The nanobody discussed here covers a surface made mostly of loops, where several acidic side chains lie among exposed backbone groups and a few hydrophobic residues. This surface belongs to a class II aldolase/adducin N-terminal domain-containing protein from Sulfolobaceae. All structures and binding outcomes below are computed predictions, not measurements.

Target sequence: MTKIVYMIGNTYCKLCQTNEQQLKEELVKTVKAFYYKGLVTNAGGNQSARLPGSNKVWLTPSGYPRMSLSPEDLIAVDLEGNVIEGDLKPSIEVYAHLEVYKRRPDVNAVIHAHVPYVMGATISGFLEITHGEAAAILGEVKIIPYYHPGTKELAKAVGEAFQGTGMKVPRVVITLNHGAFSAGACIHEARAFMEILDEWARFNIAAKALGGIKHKLTLIDLRKPGAGYIRAVKFGGRAGKVS

Starting nanobody: QVQLVETGGGLVQPGGSLRLSCTASGFIFSESNHRWVRQAPGKGLEWLSGIRPEEDLTTYADSVKGRFTISRDNAKNTLYLQMNSLQPDDTAVYFCAAIIEYPGWFGGQQYVRKYWGQGTQVTVSS

Folding the sequences together gives this model.
């Protein structure tokens, strides 16, 4: 029996879950890491985090250059979106982040990134189960249709997509033609979910470029103890397929 | 050329008050976001208070709420921080900063520049 050990969620989460200044510093570090990895552009993406049980959500500002972001540039909002601390405008996606927090008391960090490889795979109509760690960690990955950025329709759809059914809690949601959201117990967990999603998409793209997928995981592989249950990726909604 | 110059720092006893001033030039003061931050010895930067151009909307860090008041005089291009009930852990270099927003290319993404003063020392000691 093989157990998957995931070190980030245990020790590192505790450090950023007990100190507000540390949480803000780790949030900024994650923003910059995503920029350097090409998961967001200098003006793209948005991230938020809170201390567990808090209704005070720290969020990235709108349009701020990601390379220049500092902890003092972050904005605190309540669950209704009212600014508590900060002197910059919240991200235009603030309400999508808040819809997740309202529905998921276990979530203390939300990341939105444009993730070009995930977008390339999903707008091409495929994302095959080719990545064992992603299957074990992400569980069911939901894909929702396009909603215009910054709208309450997008926010509602994201929140509803993150609604769990007891033991099945979504960790990532893909928004076709836009990007993805990840949700975790801390910023490092939300980061790990987004990074594994990106890596999974890269497996798919590389395999297609080399002539196709010849070795994908079987249903038996996915039922082994410790494995996640990504059985299929469903492409849905009115904006999901064009031909 | 953007310039920000802080004045009003100094030595004060616990419980005392100080008023910091930050005189600005080289940009449209009334249309910019302004903030005060401080850096205590061996610590990182701590955002204290900010004022937005829309309706002079102000917010404060929990550590200073009720003791500090941010204000500005657009005619004099001057930002203020009134500091009351000062305690030894308020000892720091205090900086003013201006956040100038530039319109984004298509889609409303903003580009911003941060400008800092050189700082003024505040020491709270018996």
């Amino acid at each position: 029996m093989t157990k998957i050990v995931y070190m980030i969620g245990n020790t590192y989460c505790k450090l950023c879950q007990t100190n507000e200044q540390q949480l803000k510093e780790e949030l900024v570090k994650t923003v910059k890491a995503f920029y350097y990895k090409g998961l967001v552009t200098n003006a793209g993406g948005n991230q938020s985090a809170r201390l567990p049980g808090s209704n005070k959500v720290w969020l990235t500002p709108s349009g701020y250059p990601r390379m220049s972001l500092s902890p003092e540039d972050l904005i605190a909002v309540d669950l209704e979106g009212n600014v508590i601390e900060g002197d910059l405008k919240p991200s235009i996606e603030v309400y999508a982040h808040l819809e997740v927090y309202k529905r998921r008391p276990d979530v203390n960090a939300v990341i939105h990134a444009h993730v070009p490889y995930v977008m390339g795979a999903t707008i091409s109509g495929f994302l095959e189960i080719t990545h064992g760690e992603a299957a074990a960690i992400l569980g069911e990955v939901k894909i929702i249709p396009y909603y215009h950025p910054g709208t309450k329709e997008l926010a509602k759809a994201v929140g509803e997509a993150f609604q769990g059914t007891g033991m099945k809690v979504p960790r990532v949601v893909i928004t076709l033609n836009h990007g993805a959201f990840s949700a975790g117990a801390c910023i490092h967990e939300a980061r790990a979910f987004m990074e594994i999603l990106d890596e999974w998409a890269r497996f798919n793209i590389a395999a297609k470029a080399l002539g196709g997928i010849k070795h994908k995981l079987t249903l038996i592989d996915l039922r082994k103890p410790g494995a996640g249950y990504i059985r299929a990726v469903k492409f849905g909604g009115r904006a999901g397929k064009v031909s | 050329q953007v310039q920000l110059v802080e004045t009003g720092g100094g030595l004060v006893q616990p419980g005392g008050s100080l008023r910091l001033s930050c005189t600005a030039s080289g940009f449209i003061f009334s249309e910019s976001n302004h903030r005060w931050v401080r850096q205590a010895p061996g610590k990182g930067l701590e955002w204290l208070s900010g004022i937005r151009p829309e309706e002079d909307l102000t917010t404060y860090a929990d550590s200073v709420k009720g003791r500090f008041t941010i204000s500005r005089d657009n005619a004099k291009n001057t930002l203020y921080l009134q500091m009351n009930s000062l305690q030894p852990d308020d000892t720091a270099v205090y900086f003013c900063a201006a956040i100038i927003e530039y319109p984004g290319w298509f889609g409303g993404q903003q580009y911003v520049r941060k400008y800092w003063g050189q700082g003024t020392q505040v020491t709270v000691s018996s």

Numbering runs sequentially along each chain, without an antibody scheme. In the starting model, binder Arg35 in CDR1 forms salt bridges with target Asp73 and Asp87, and binder Lys114 in CDR3 pairs with target Glu72 and Asp73. The binder's Trp47 and Thr59 lie along the target loop from Ile84 to Asp87. Each mutant is compared with the parent sequence, meaning the best design so far.

## Mutant 1: Arg52Met

Arg52Met, in CDR2, is predicted to be damaging. Both side chains rest against target Asp87, so the contacts do not explain the result, although removing a positive charge beside an aspartate may contribute. The parent sequence stays.

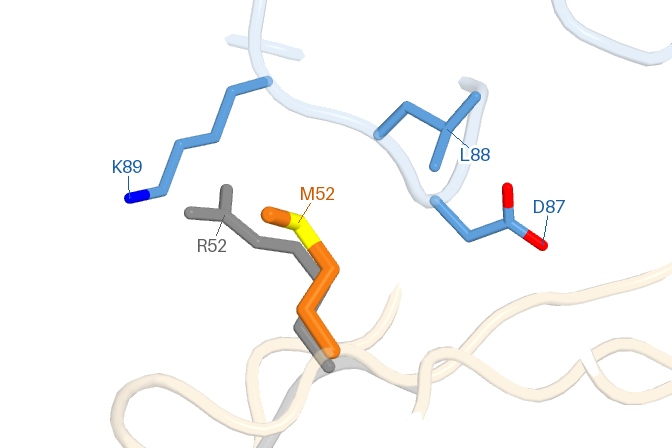
Arg52Met is shown with the old side chain gray, the new one orange, and target Asp87, Leu88 and Lys89 blue. Dashes in these pictures mark polar contacts in a single prediction; only those that persist from model to model count as bonds in the text.

## Mutant 2: Arg52Gly, Glu54Lys

Pairing Arg52Gly with Glu54Lys is predicted to be severely damaging, and both are dropped. No reliable pose emerges, so we must reason from the old contacts. Glycine removes the side chain that lies on target Asp87, while the new lysine may repel target Lys89, which binder Glu54 only grazes.

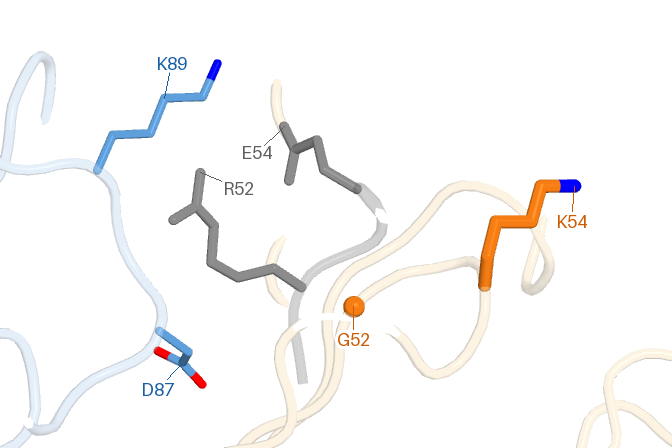
Arg52Gly and Glu54Lys appear with target Asp87 and Lys89.

## Mutant 3: Lys114Met

On its own, Lys114Met is predicted to be highly damaging, and the nanobody can no longer be placed with confidence. Methionine has a similar reach to lysine but cannot form salt bridges with target Glu72 and Asp73. This suggests that the charge is what matters, and the lysine stays.

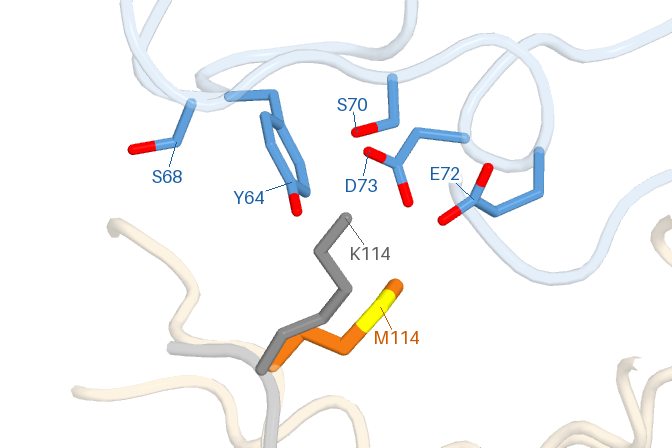
Lys114Met is overlaid on the parent's pose near target Tyr64, Glu72 and Asp73.

## Mutant 4: Arg35Trp, Gln109Tyr, Val112Ile

The combination of Arg35Trp, Gln109Tyr and Val112Ile is predicted to be very damaging and is discarded. Tryptophan cannot reproduce the arginine's two salt bridges, which is one plausible cause. However, the other edits alter residues touching target Ala43, Tyr64 and Pro65, and there is no dependable pose to inspect.

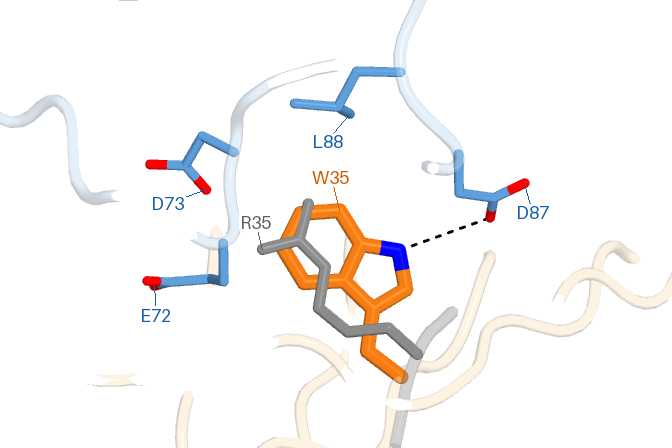
Arg35Trp is drawn with target Glu72, Asp73, Asp87 and Leu88.

## Mutant 5: Arg35Pro, Glu54Tyr, Thr59Phe, Ile99Val

Together, Arg35Pro, Glu54Tyr, Thr59Phe and Ile99Val are predicted to be severely damaging, leaving the binding mode uncertain. Proline removes the arginine's charge and may distort its strand, while phenylalanine puts a large ring where binder Thr59 hydrogen-bonds to the backbone of target Gly86. The four effects cannot be separated, and none of the edits is kept.

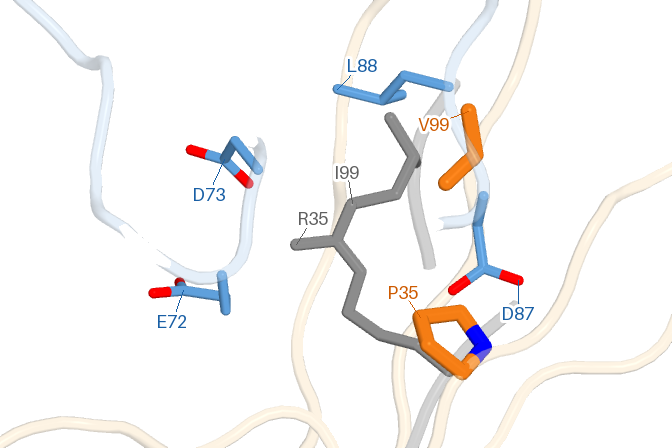
Arg35Pro and Ile99Val are seen with target Glu72, Asp73, Asp87 and Leu88.

## Mutant 6: Val112Leu

Val112Leu, in CDR3, is predicted to be advantageous. Valine sits against target Tyr64 and Pro65, whereas leucine contacts Tyr64 and Leu88. Its extra reach probably helps it span hydrophobic residues from two separate target loops. The edit enters the parent sequence.

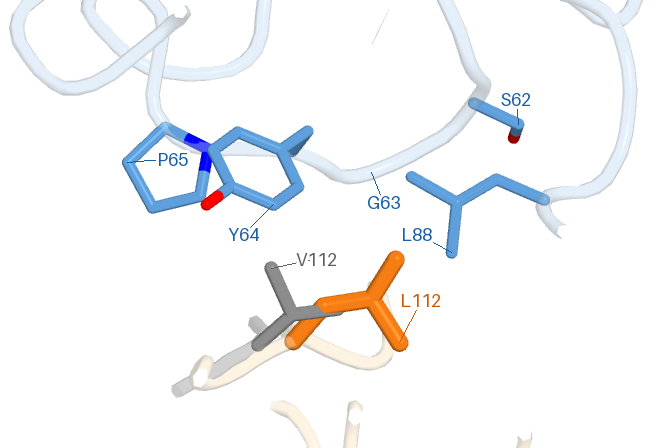
Val112Leu is shown among target Gly63, Tyr64, Pro65 and Leu88.

## Mutant 7: Asn33Lys, Arg52Gln, Gln109Ile

Introducing Asn33Lys, Arg52Gln and Gln109Ile is predicted to be strongly damaging, with no trustworthy pose. Binder Asn33 hydrogen-bonds to the backbone of target Asp87 and touches Leu88, and a long lysine may not fit there. Losing the arginine beside target Asp87 could add to the cost. The parent sequence is unchanged.

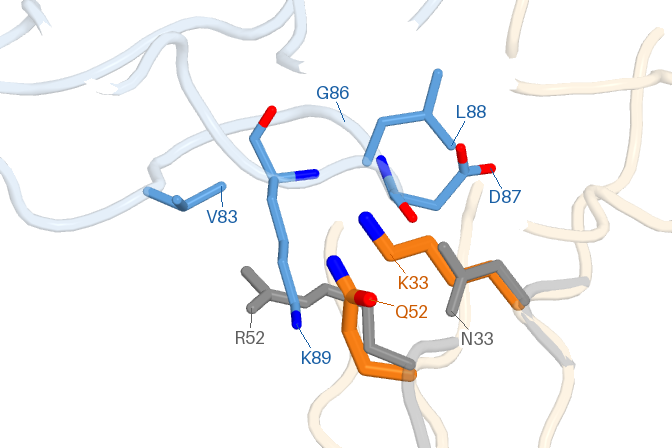
Arg52Gln and Asn33Lys are superimposed on the parent's pose beside target Asp87, Leu88 and Lys89.

## Mutant 8: Arg52Met, Pro53Ala

Arg52Met returns with Pro53Ala, and the pair is predicted to be advantageous. Methionine now lies across target Asp87, Leu88 and Lys89, where arginine meets only Asp87. Binder Ala53 makes no lasting contact, but removing the proline may let CDR2 adjust around the methionine. Since binder Leu112 is also new since mutant 1, that explanation remains an inference. Both edits are carried forward, showing how a substitution's value can depend on its context.

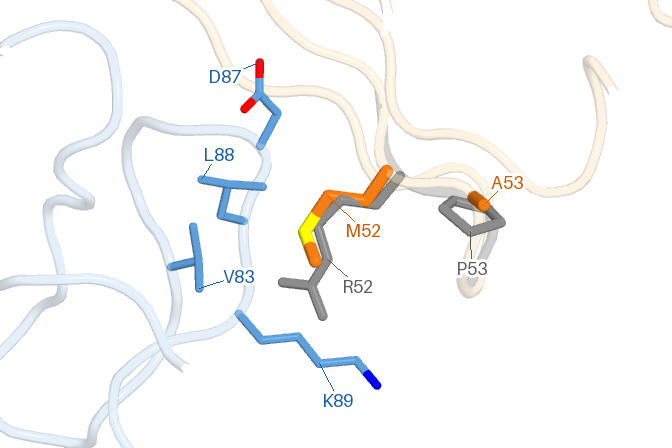
Arg52Met and Pro53Ala appear with target Val83, Asp87, Leu88 and Lys89.

## Mutant 9: Asn33Leu, Leu57Ile

Asn33Leu with Leu57Ile is predicted to be highly damaging, and neither is retained. Binder Leu33 presses against target Asp87 and Leu88 without the asparagine's hydrogen bond, and binder Ile57 loses a faint contact with target Val83. Binder Met52 also leaves target Leu88 and Lys89, which hints that the new side chains disturb the neighboring fit.

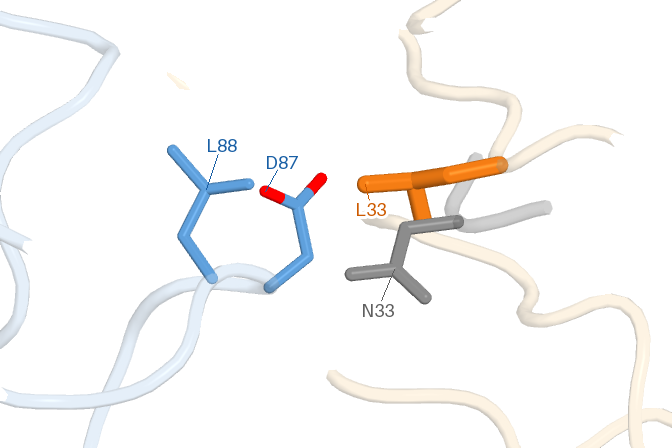
Asn33Leu is drawn beside target Asp87 and Leu88.

## Mutant 10: Ile99Pro, Gly107Thr

The CDR3 edits Ile99Pro and Gly107Thr are predicted to be damaging. Proline still touches target Leu88, and binder position 107 has no steady partner either way. The losses occur elsewhere, including a salt bridge that binder Glu54 makes with target Lys89 in the parent. Both edits restrict the backbone and may shift the nanobody's seating. They are set aside.

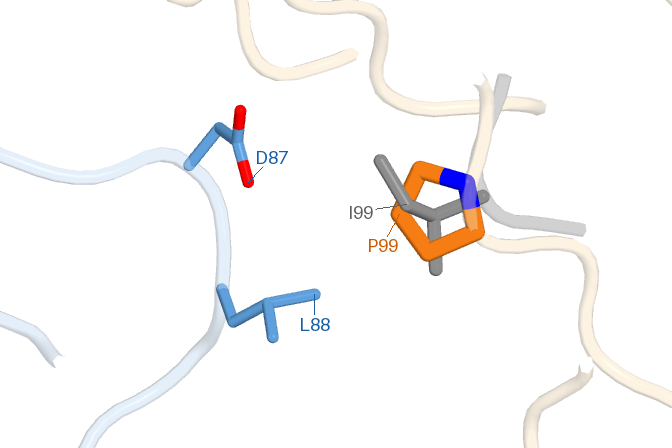
Ile99Pro is shown with target Asp87 and Leu88.

## Mutant 11: His34Tyr, Met52Phe, Thr59Leu, Lys114Glu

As a set, His34Tyr, Met52Phe, Thr59Leu and Lys114Glu are predicted to be severely damaging, and the parent sequence stands. Without a credible pose, the leading suspect is the charge reversal, which would put a carboxylate against target Glu72 and Asp73. That fits mutant 3, though the other edits may contribute.

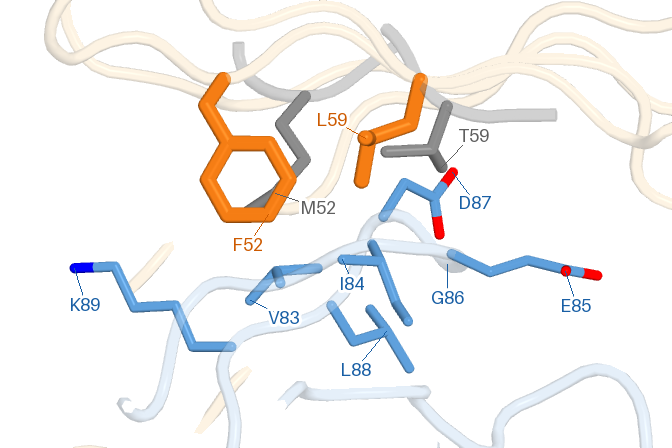
Thr59Leu and Met52Phe appear along the target loop from Val83 to Lys89.

## Mutant 12: Ser32Ala, Leu57Lys, Ile99Val, Phe106Thr

Combining Ser32Ala, Leu57Lys, Ile99Val and Phe106Thr is predicted to be advantageous, and all four are adopted. Binder Lys57 rests on target Val83 and hydrogen-bonds to its backbone, where leucine hardly reaches. Binder Val99 keeps the contact with target Leu88, and the other two edited positions have no stable partners. The new hydrogen bond is a plausible but untested source of the gain, which comes even though binder Asn33 trades its hydrogen bond for contact with target Leu88.

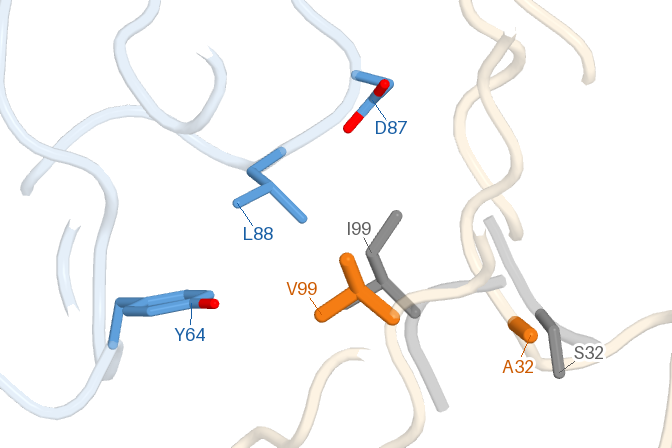
Ile99Val and Ser32Ala are seen with target Tyr64, Asp87 and Leu88.

## Mutant 13: Glu31Lys, Ile51His, Tyr111Leu

Glu31Lys, Ile51His and Tyr111Leu are jointly predicted to be advantageous. Tyrosine only brushes target Gly63, but leucine settles against target Ala43 and Pro65. Next door, binder Leu112 gains a backbone-to-backbone hydrogen bond with target Gly63, suggesting that the smaller side chain lets CDR3 approach more closely. The other edited residues make little or no contact, although added positive charge may suit this acidic surface. All three join the parent sequence.

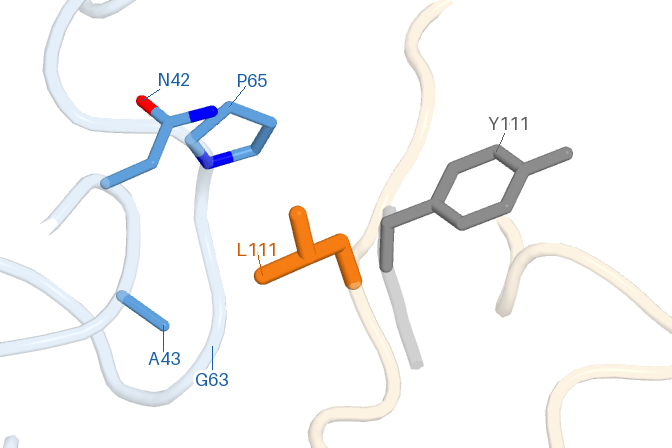
Tyr111Leu is drawn with target Asn42, Ala43, Gly63 and Pro65.

## Mutant 14: His51Ile, Pro103Glu, Trp105Glu, Gln109Leu

His51Ile, Pro103Glu, Trp105Glu and Gln109Leu are predicted to be tolerated, with essentially no change. Binder position 51 still skims target Asp87, leucine touches target Ala43 as glutamine does, and neither glutamate finds a steady partner. With no clear gain, the parent sequence remains.

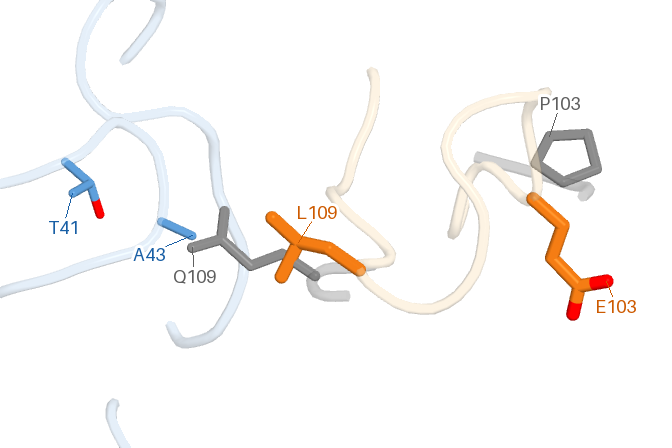
Gln109Leu and Pro103Glu appear with target Thr41 and Ala43.

## Mutant 15: Gly104Glu

The single edit Gly104Glu is predicted to be neutral and is not carried forward. Neither residue holds a contact with the target, although binder Glu55 now touches target Lys89. As in mutant 14, this stretch of CDR3 accepts negative charge, probably because it lies clear of the interface.

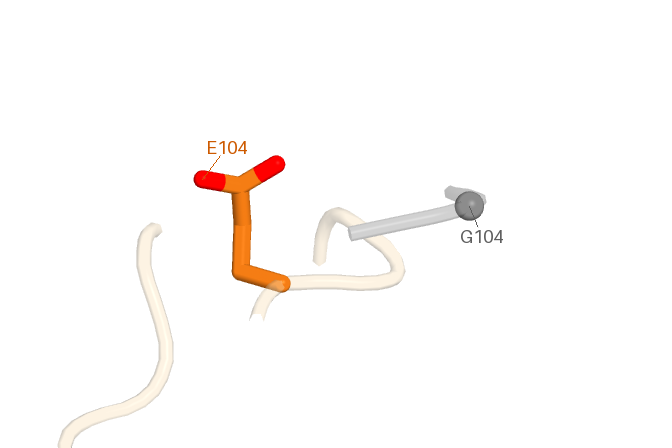
Gly104Glu is shown with the old binder laid onto the new pose, and no target residue is near enough to draw.

## Mutant 16: Lys57Ala, Thr59Leu, Lys114Val

Making Lys57Ala, Thr59Leu and Lys114Val together is predicted to be very damaging, and the edits are rejected. The hydrogen bonds to the target backbone at Val83 and Gly86 disappear, along with the lysine's salt bridges to target Glu72 and Asp73. Binder Leu59 still covers target Val83 through Glu85, and binder Val114 finds target Tyr64, but this packing apparently cannot replace the polar interactions.

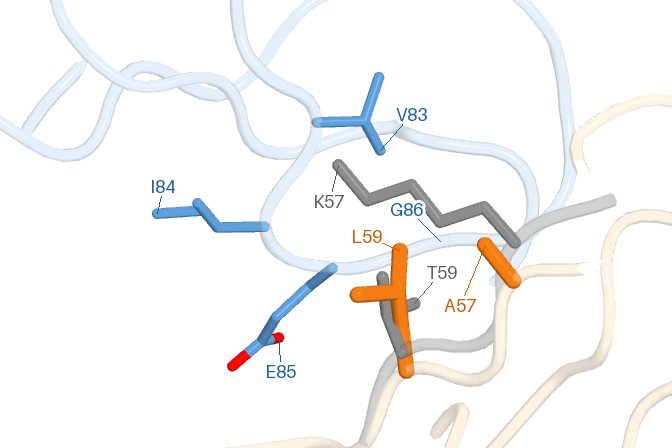
Thr59Leu and Lys57Ala are seen with target Val83, Ile84, Glu85 and Gly86.

## What the target wants from a binder

The best design overall is mutant 13, predicted to be a large improvement on the start. It carries Glu31Lys, Ser32Ala, Ile51His, Arg52Met, Pro53Ala, Leu57Lys, Ile99Val, Phe106Thr, Tyr111Leu and Val112Leu.

Final nanobody: QVQLVETGGGLVQPGGSLRLSCTASGFIFSKANHRWVRQAPGKGLEWLSGHMAEEDKTTYADSVKGRFTISRDNAKNTLYLQMNSLQPDDTAVYFCAAVIEYPGWTGGQQLLRKYWGQGTQVTVSS

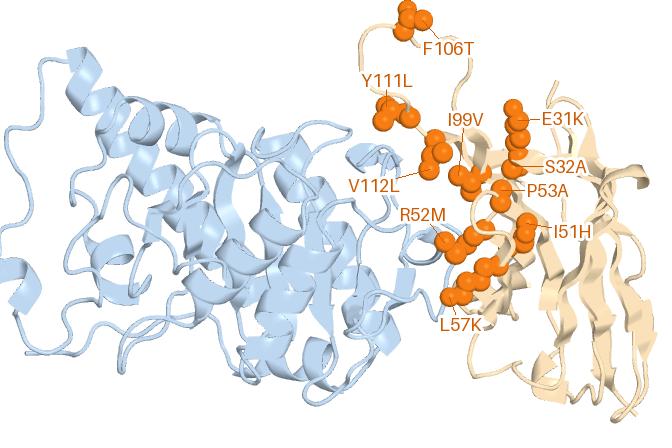
The final complex is shown with the target pale blue, the binder pale orange, and side chains that differ from the start as orange spheres.

The predictions favor positive charges facing the target's acids: binder Lys114 against Glu72 and Asp73, and binder Arg35 against Asp73 and Asp87. Of these, only Lys114 is tested alone. They also favor hydrogen bonds to the exposed target backbone, from binder Lys57 to Val83, Thr59 to Gly86, and the Leu112 main chain to Gly63. Binder Trp47 hydrogen-bonds to target Asp87, while binder Glu54 and Asp62 pair with target Lys89 and Lys56, respectively.

Around these polar contacts, the models prefer medium-sized nonpolar side chains. Binder Leu112 and Val99 cover target Tyr64 and Leu88, binder Leu111 covers target Ala43 and Pro65, and binder Met52, accompanied by Ala53, lies on target Val83 and Asp87. Binder positions 103 to 105 and 109 appear permissive.

The predictions argue against neutralizing or reversing the charge at binder position 114. On evidence from combined edits, they also disfavor replacing Arg35, enlarging Asn33, exchanging Thr59 for a bulky hydrophobic residue, or placing proline at position 99.